Shaping a nanobody against ribosome-binding factor A

The target is ribosome-binding factor A from Opitutaceae: MSNRTIRIAELVQRELGTYLHTKYKQEAVAITVAGVEVAPDLKTGKVFFSIFGDDETVAERFRWLLRKRGELRRELAKHIKIKHSPDWVFQMDEAINRGNRVLDLLDDIDRADRDREKETNE

The starting nanobody, numbered sequentially along its chain, is: QVQLQESGGGLVQAGGSLRLSCAASGNTLSDGPMGWYRQAPGKEREFVAAIDPSGSALYADSVKGRFTISRDNAKNTVYLQMNSLKPEDTAVYYCASSPERYWGQGTQVTVSS

Modelled complex:
């Protein structure tokens, strides 16, 4: 684990959080960027979100985040000084208090997102 | 590390009111949302309300219109004003900070009919 991946992760967490709460203040009121991980080769990374809310609200807000993923990746690219921006994957932080219903909804959202990507590659 | 101290719980008759407080220590709590969850015996913990540093709030449908969350950033304290209480509101109420990894000890609210 290198100092560079740590610095990139900290930068992404800070800049993404600021951007969401500045541009999407009402939509992001209960959303927190809980953590960021960057692969050693800098080609991929994960952004973990924590969302306050009941199960359906959490799933809907995460779905909203996935719809914004392209915009958010583009915004992050402005701040990261590397040759290629990592491919950012958005995930829910697995913090305590997730009910079975939320986990099922999140799994369905993740599956639909991956299926959509496979169809565009055909 | 962050510490959360809930207070204000107790026994109250249906239709009554209580005000819960959550005092926070640590710099990270002033920068993000804070909220309340509750857990009744034998049930999963459920969301009640959240408030961000700017004062914007979100409520569970079951408490909307009866509960009000507010925040005093200078005191690092969040309040939950609970009006028109029902027996169904009986639970241990937990204060939570973002990310949802910091929880207080909880305060018991009991609403008798």
């Amino acid at each position: 684990m290198s100092n560079r991946t740590i610095r990139i992760a900290e930068l992404v967490q800070r800049e993404l959080g600021t951007y969401l709460h500045t541009k999407y203040k009402q939509e992001a009121v209960a959303i927190t960027v809980a953590g960021v991980e960057v692969a050693p080769d800098l080609k991929t990374g994960k952004v973990f979100f924590s969302i306050f809310g009941d199960d359906e609200t959490v799933a809907e807000r995460f779905r909203w985040l996935l719809r914004k993923r392209g915009e958010l990746r583009r915004e992050l690219a402005k701040h990261i000084k590397i040759k290629h921006s990592p491919d950012w994957v958005f995930q829910m932080d697995e913090a305590i208090n997730r009910g079975n219903r939320v986990l099922d909804l999140l799994d369905d959202i993740d599956r639909a997102d991956r299926d959509r990507e496979k169809e565009t590659n055909e | 590390q962050v510490q959360l101290q809930e207070s204000g719980g107790g026994l109250v008759q249906a239709g009554g009111s209580l005000r819960l407080s959550c005092a926070a220590s640590g710099n990270t709590l002033s920068d993000g949302p804070m909220g309340w969850y509750r857990q009744a015996p034998g049930k999963e913990r459920e969301f009640v309300a959240a408030i961000d540093p700017s004062g914007s709030a979100l409520y569970a449908d079951s408490v909307k219109g009866r509960f009000t969350i507010s925040r005093d950033n200078a005191k690092n304290t969040v309040y939950l004003q609970m009006n028109s209480l029902k027996p169904e509101d009986t639970a241990v109420y937990y204060c939570a900070s973002s990310p949802e990894r910091y929880w207080g000890q909880g305060t018991q609210v009991t609403v008798s009919s």

All the structures and binding outcomes here come from computation, and none has been measured.

What happens with P33L in the nanobody's CDR1 and E100W in CDR3? Predicted affinity decreases sharply. In the starting design, the binder's Pro33 rests against the target's Ala30, while its Glu100 only grazes the target's Ile96. The variant has no reliable binding pose, so there are no new contacts to compare. Losing the rigid proline ring or adding a bulky tryptophan could each be responsible.

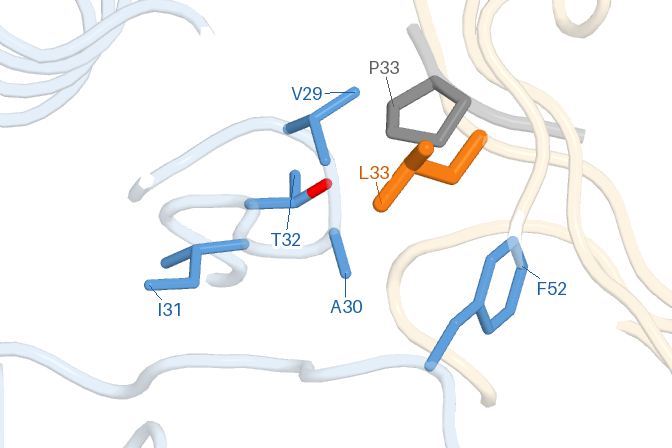
P33L is shown near the target's Ala30, Thr32 and Phe52, with the old side chain gray, the new one orange and target residues blue. Only one of the repeated predictions is pictured each time, with dashes for its possible hydrogen bonds; the description keeps to bonds found in a majority of the models.

How does G35N, at the end of CDR1, fare on its own? It comes out far behind the starting design in the prediction. The binder's Gly35 lies at the edge of the target's Phe52, and with asparagine there the complex cannot be placed with confidence. Binder residues Tyr37, Phe47, Ala50, Ala96 and Ser98 all press on that same ring, so glycine may supply the empty space it needs.

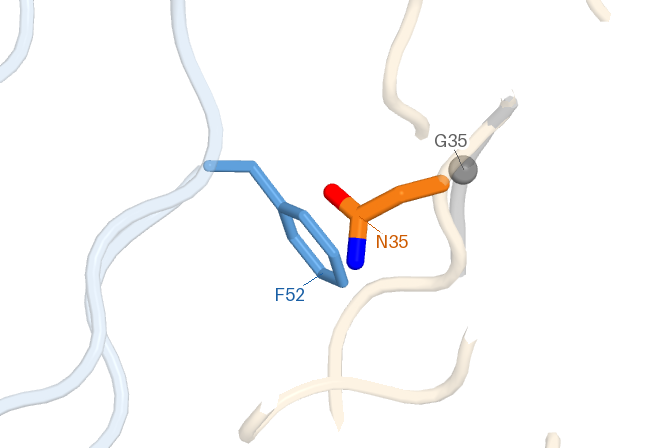
G35N is laid onto the earlier design's pose beside the target's Phe52.

What about D52S in CDR2 together with S98L in CDR3? The pair is expected to hurt badly, and the starting design remains the current lead. The binder's Asp52 sits against the target's Val29, and its Ser98 against the target's Thr32 and Phe52. No dependable pose emerges for the variant. One replacement removes a charge and the other adds bulk near the phenylalanine, and their effects cannot be separated here.

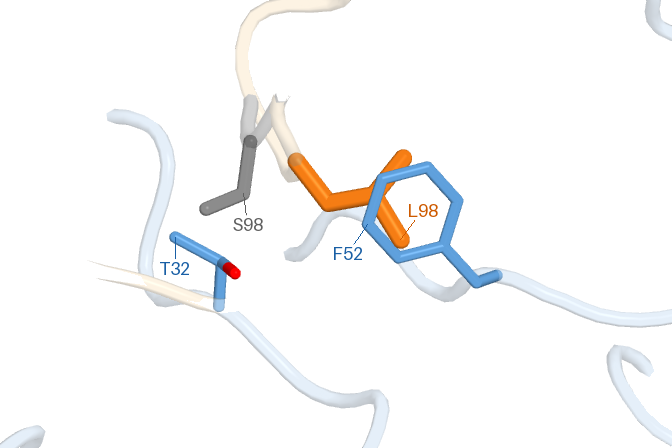
S98L is laid onto the earlier design's pose near the target's Thr32 and Phe52.

What do S56Y in CDR2 and P99T in CDR3 do? Predicted affinity increases, and this design becomes the current lead. Ser56 meets only the target's Val29, whereas Tyr56 covers both Gln26 and Val29, as a broad ring can along a helix surface. Pro99 just brushes the target's Thr32 and Ala34, while Thr99 settles against Thr32 on its strand. Both fit more closely, so either may contribute.

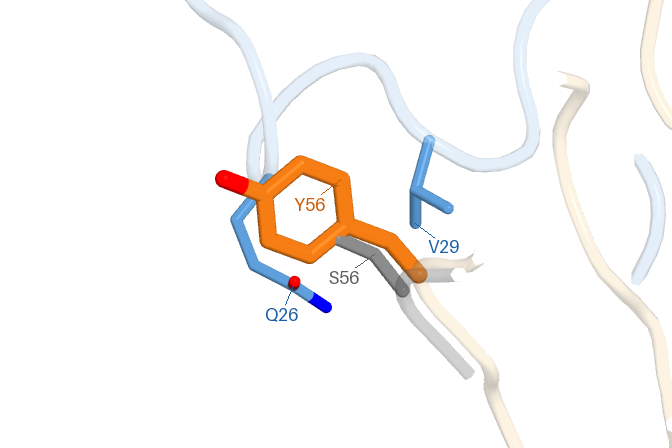
S56Y is shown with the target's Gln26 and Val29.

How does the current lead respond to G35I in CDR1? It suffers a large decrease in predicted affinity. Gly35 again has only a glancing contact with the target's Phe52, and isoleucine leaves no credible pose. A hydrophobic side chain might seem a natural partner for an aromatic ring, but it has the same effect as polar asparagine. That points to size as the likely problem.

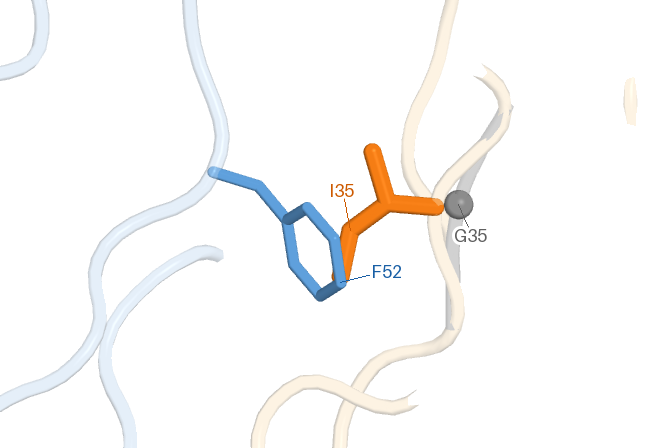
G35I is laid onto the earlier design's pose next to the target's Phe52.

What comes of combining G32E in CDR1, Y56E and L58F in CDR2, and S97G in CDR3? The combination falls behind in the prediction. Glu56 keeps the tyrosine's contacts with the target's Gln26 and Val29 and adds a hydrogen bond to Gln26. Phe58 lies against the target's Val29, Ala30 and Thr57, where leucine makes only faint contacts. Binder position 32 has no steady partner either way, and position 97 still skims the target's Phe52.

The binder's Ala96, however, loses its packing against that ring. This loss, or the missing tyrosine surface, may outweigh the gains, but four simultaneous replacements leave the cause open.

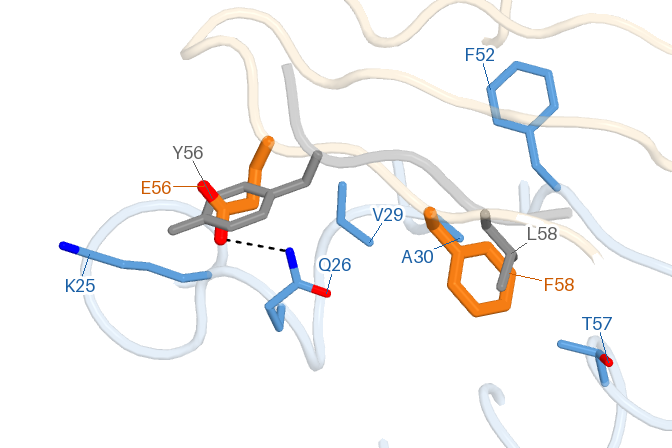
Y56E and L58F are shown with the target's Gln26, Val29, Ala30 and Thr57.

What does the single CDR2 replacement A57T do? It is expected to help, and it is carried into the current lead. The binder's Ala57 is barely within reach of the target's Gln26 and Val29, while Thr57 makes a hydrogen bond to Gln26 through its backbone. Since the bond uses the main chain, the branched threonine side chain probably acts indirectly, by holding this stretch in a suitable shape.

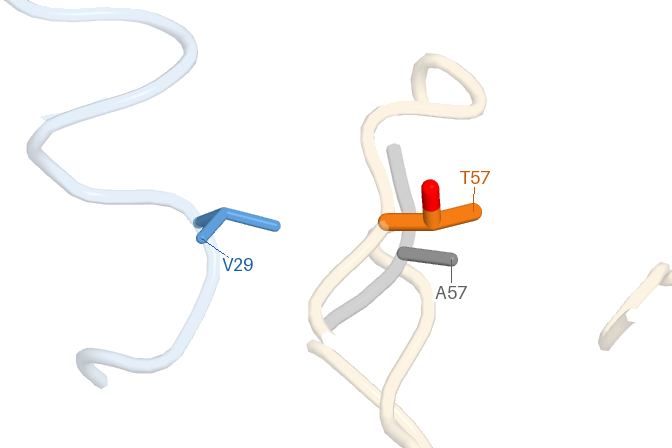
A57T is shown near the target's Val29.

How do Y56K in CDR2 and S98R in CDR3 fare? Predicted affinity decreases steeply. In the current lead, Tyr56 spreads across the target's Lys25, Gln26 and Val29, and Ser98 sits lightly beside its Thr32, Ser50 and Phe52. The variant yields no trustworthy pose. Lysine would put a positive charge near Lys25, and arginine would bring a long, charged chain into a small space, so either could be at fault.

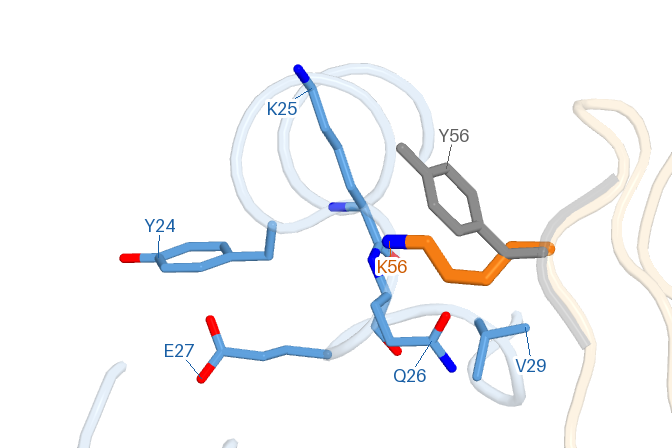
Y56K is laid onto the earlier design's pose near the target's Lys25, Gln26 and Val29.

What is the effect of P33Q alone in CDR1? It comes out behind in the prediction. Pro33 now leans on the target's Thr32 and Phe52. Gln33 forms hydrogen bonds to the target's His21 and Thr32 and to the backbone of Val29 and Ile31, and it also meets Ala30 and Phe52. These contacts look richer and do not explain the decrease. Proline's rigidity may matter more, and burying a polar amide carries a cost that hydrogen bonds do not always repay.

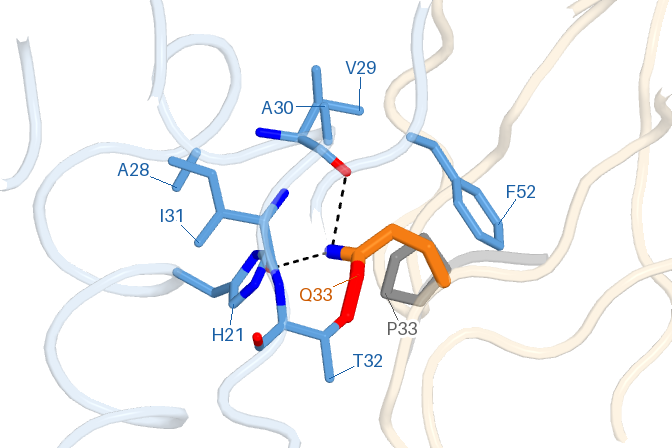
P33Q is shown among the target's His21, Val29, Ala30, Ile31, Thr32 and Phe52.

What follows from G35L in CDR1 with Y56D in CDR2? The prediction puts this pair far behind, with no settled pose. Leucine takes the place of the glycine bordering the target's Phe52, and a short aspartate replaces the ring covering its Lys25, Gln26 and Val29. The earlier results at binder position 35 suggest that leucine could be enough to cause this, so the round says little about aspartate.

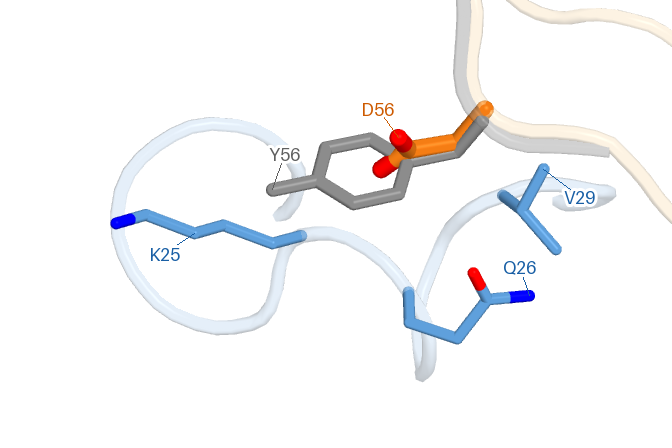
Y56D is laid onto the earlier design's pose beside the target's Lys25, Gln26 and Val29.

How does CDR3 take S98L and E100L together? Predicted affinity decreases. Where serine makes only light contact, Leu98 presses on the target's Thr32, Ser50, Ile51, Phe52 and Ile96. Leu100 gives up the glutamate's faint touch on Ile96 and finds no steady partner. The extra packing brings no net benefit, perhaps because a larger residue at 98 keeps the loop from lying close to the target's strands.

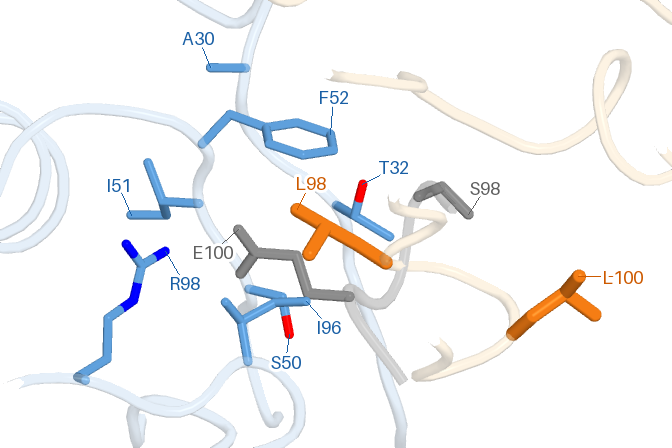
S98L and E100L are shown with the target's Thr32, Ser50, Ile51, Phe52 and Ile96.

What about D52A in CDR2 alongside S98T in CDR3? They are expected to hurt a great deal. Ala52 stays against the target's Val29, as aspartate does. Thr98 hydrogen-bonds to the target's Thr32 and contacts Thr32, Ser50, Phe52 and Ile96, and the binder's Arg101 gains packing against the target's Asp93. Nothing in these contacts accounts for the drop. The aspartate may have a role in shaping CDR2, or even threonine may be too large at 98.

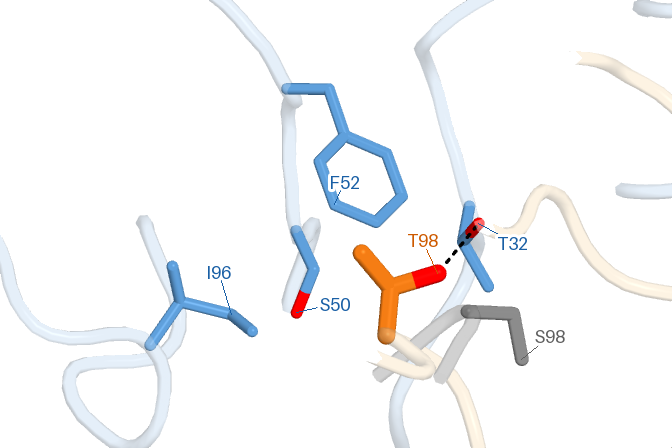
S98T is shown with the target's Thr32, Ser50, Phe52 and Ile96.

What happens when CDR2 receives D52L and T57H? A large decrease in predicted affinity follows. Leu52 keeps the contact with the target's Val29 and reaches His21 too, while His57 preserves the backbone hydrogen bond to the target's Gln26. Again the contacts offer no explanation. Leucine is close to aspartate in size, which hints that the carboxylate matters, although histidine may share the blame.

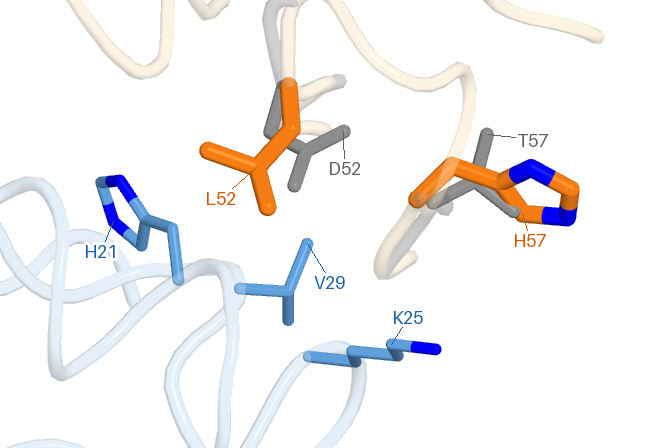
D52L and T57H are shown near the target's His21, Lys25 and Val29.

How do P33L in CDR1 and D52S in CDR2 behave together? They finish far behind in the prediction. Leu33 meets the target's Ala30 and Phe52, where proline meets Thr32 and Phe52, and Ser52 hardly reaches Val29.

The changes spread further. The binder's Tyr37 loses its hydrogen bond to the backbone of the target's Gly53, Tyr56 leaves Lys25, and Thr57 loses its bond to Gln26. New contacts appear from the binder's Tyr37 to the target's Ile96 and from its Trp103 to the backbone of the target's Ala95. The whole nanobody seems to shift, suggesting that one or both original residues help to seat it.

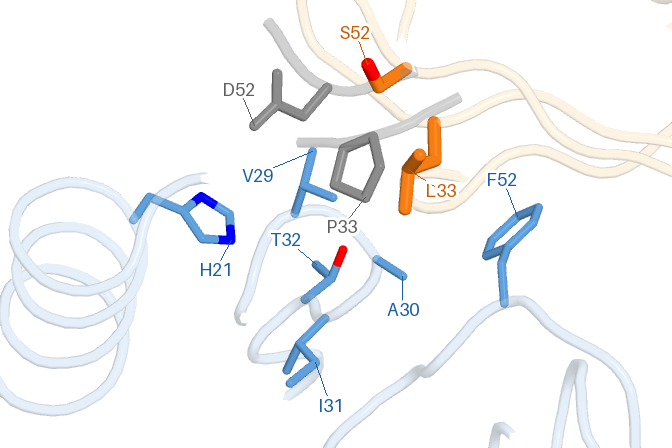
P33L and D52S are shown with the target's Val29, Ala30, Thr32 and Phe52.

What do the CDR3 replacements A96P and E100M bring? The pair comes out ahead in the prediction and becomes the current lead. Pro96 has less contact with the target's Phe52 than alanine does, but Met100 lies against the target's Ile51 and Phe52, where glutamate only grazes Ile96. The binder's Thr99 also gains a backbone hydrogen bond to the target's Ser50, and its Pro33 reaches Ile31. Flexible, nonpolar methionine plausibly suits this hydrophobic patch, though it is not tested alone.

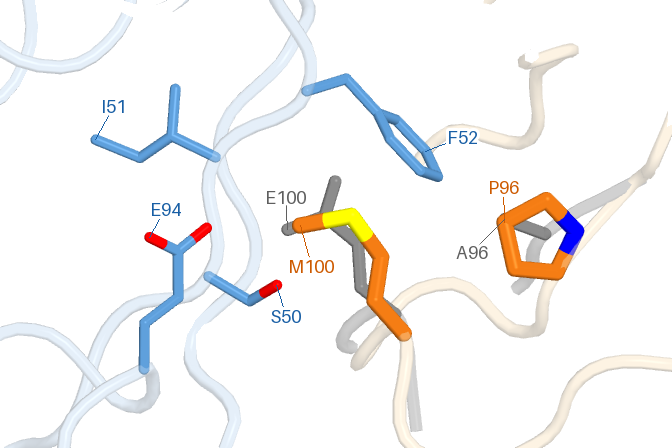
E100M and A96P are shown near the target's Ser50, Ile51 and Phe52, with the old binder laid onto the new pose.

What results from G32I in CDR1, S54Y in CDR2, and P96A and S98G in CDR3? Predicted affinity increases, giving a new current lead. Ile32 turns a marginal contact with the target's Thr32 into proper packing. Tyr54 lies on the target's helix at His21 and Thr22, where serine has no steady partner. The restored Ala96 skims the target's Phe52 just as proline does, and Gly98 keeps the backbone hydrogen bond to Thr32 that serine has by now formed.

The binder's Pro33, Asp52 and Pro53 also close in on the target's His21, while Pro33 leaves Ala30 and Ile31. Wider coverage of the helix is a reasonable explanation, but no single replacement can claim the gain.

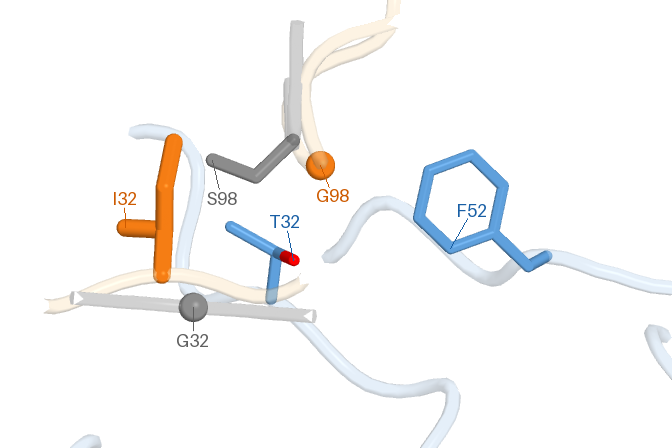
S98G and G32I are shown with the target's Thr32 and Phe52.

How do G35L in CDR1 and L58K in CDR2 fare? They are expected to hurt severely, and the current lead stands. Gly35 still borders the target's Phe52 and Leu58 rests on its Val29, but the variant has no convincing pose. Crowding at position 35 is again a likely cause, and a charged lysine may also be a poor partner for valine.

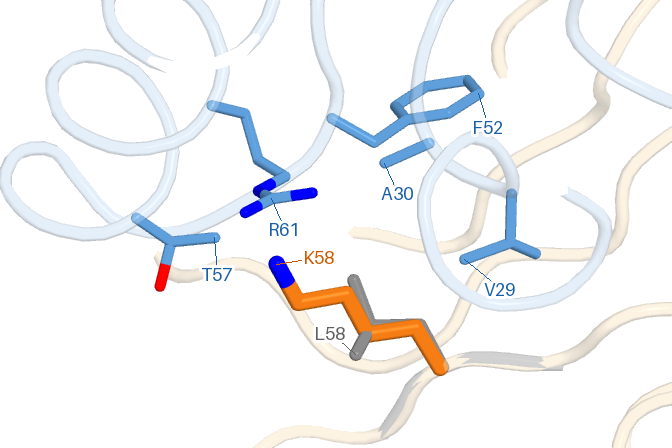
L58K is laid onto the earlier design's pose near the target's Val29, Ala30 and Arg61.

The best design overall carries G32I, S54Y, S56Y, A57T, S98G, P99T and E100M. It comes out far ahead of the start in the prediction, with a confidently modelled interface.

Its sequence is: QVQLQESGGGLVQAGGSLRLSCAASGNTLSDIPMGWYRQAPGKEREFVAAIDPYGYTLYADSVKGRFTISRDNAKNTVYLQMNSLKPEDTAVYYCASGTMRYWGQGTQVTVSS

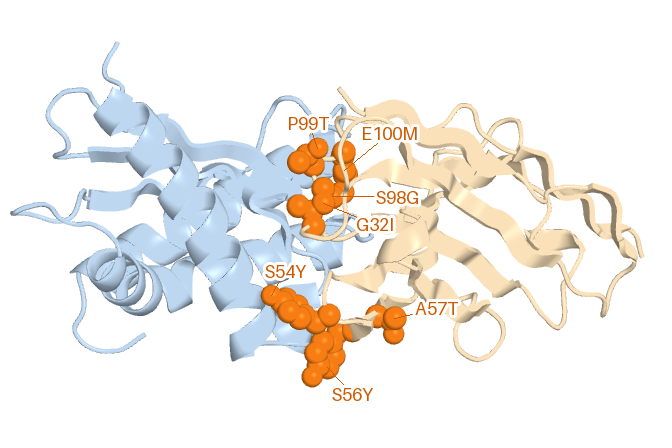
The whole final complex is shown with the target pale blue, the binder pale orange and the side chains that differ from the start as orange spheres.

The predictions favor a binder that surrounds the target's Phe52 while leaving it room. Binder residues Pro33, Tyr37, Phe47, Ala50 and Met100 line that site, with Tyr37 also bonding to the backbone of the target's Gly53. Position 35 is best left as glycine, since every side chain tried there comes with the loss of a reliable pose.

Along the target's surface from His21 to Val29, the predictions favor tyrosines at binder positions 54 and 56, threonine at 57 and leucine at 58. Asp52 is worth keeping: it ends up hydrogen-bonded to the target's His21, and every variant lacking it falls far behind, though each also carries another replacement. At the target's strands, the favored pattern is Ile32 against Thr32, with Gly98 and Thr99 making backbone hydrogen bonds to Thr32 and Ser50. Nearby, the binder's Met100 reaches the target's Ile51 and Ile96, and its Arg101 forms a salt bridge with Asp93.

The predictions lean against replacing Pro33, putting a charge at 56, or using anything larger than serine at 98, although the last two are only tested in combinations. Extra contacts alone are a poor guide here, as several variants gain them and still decrease in predicted affinity.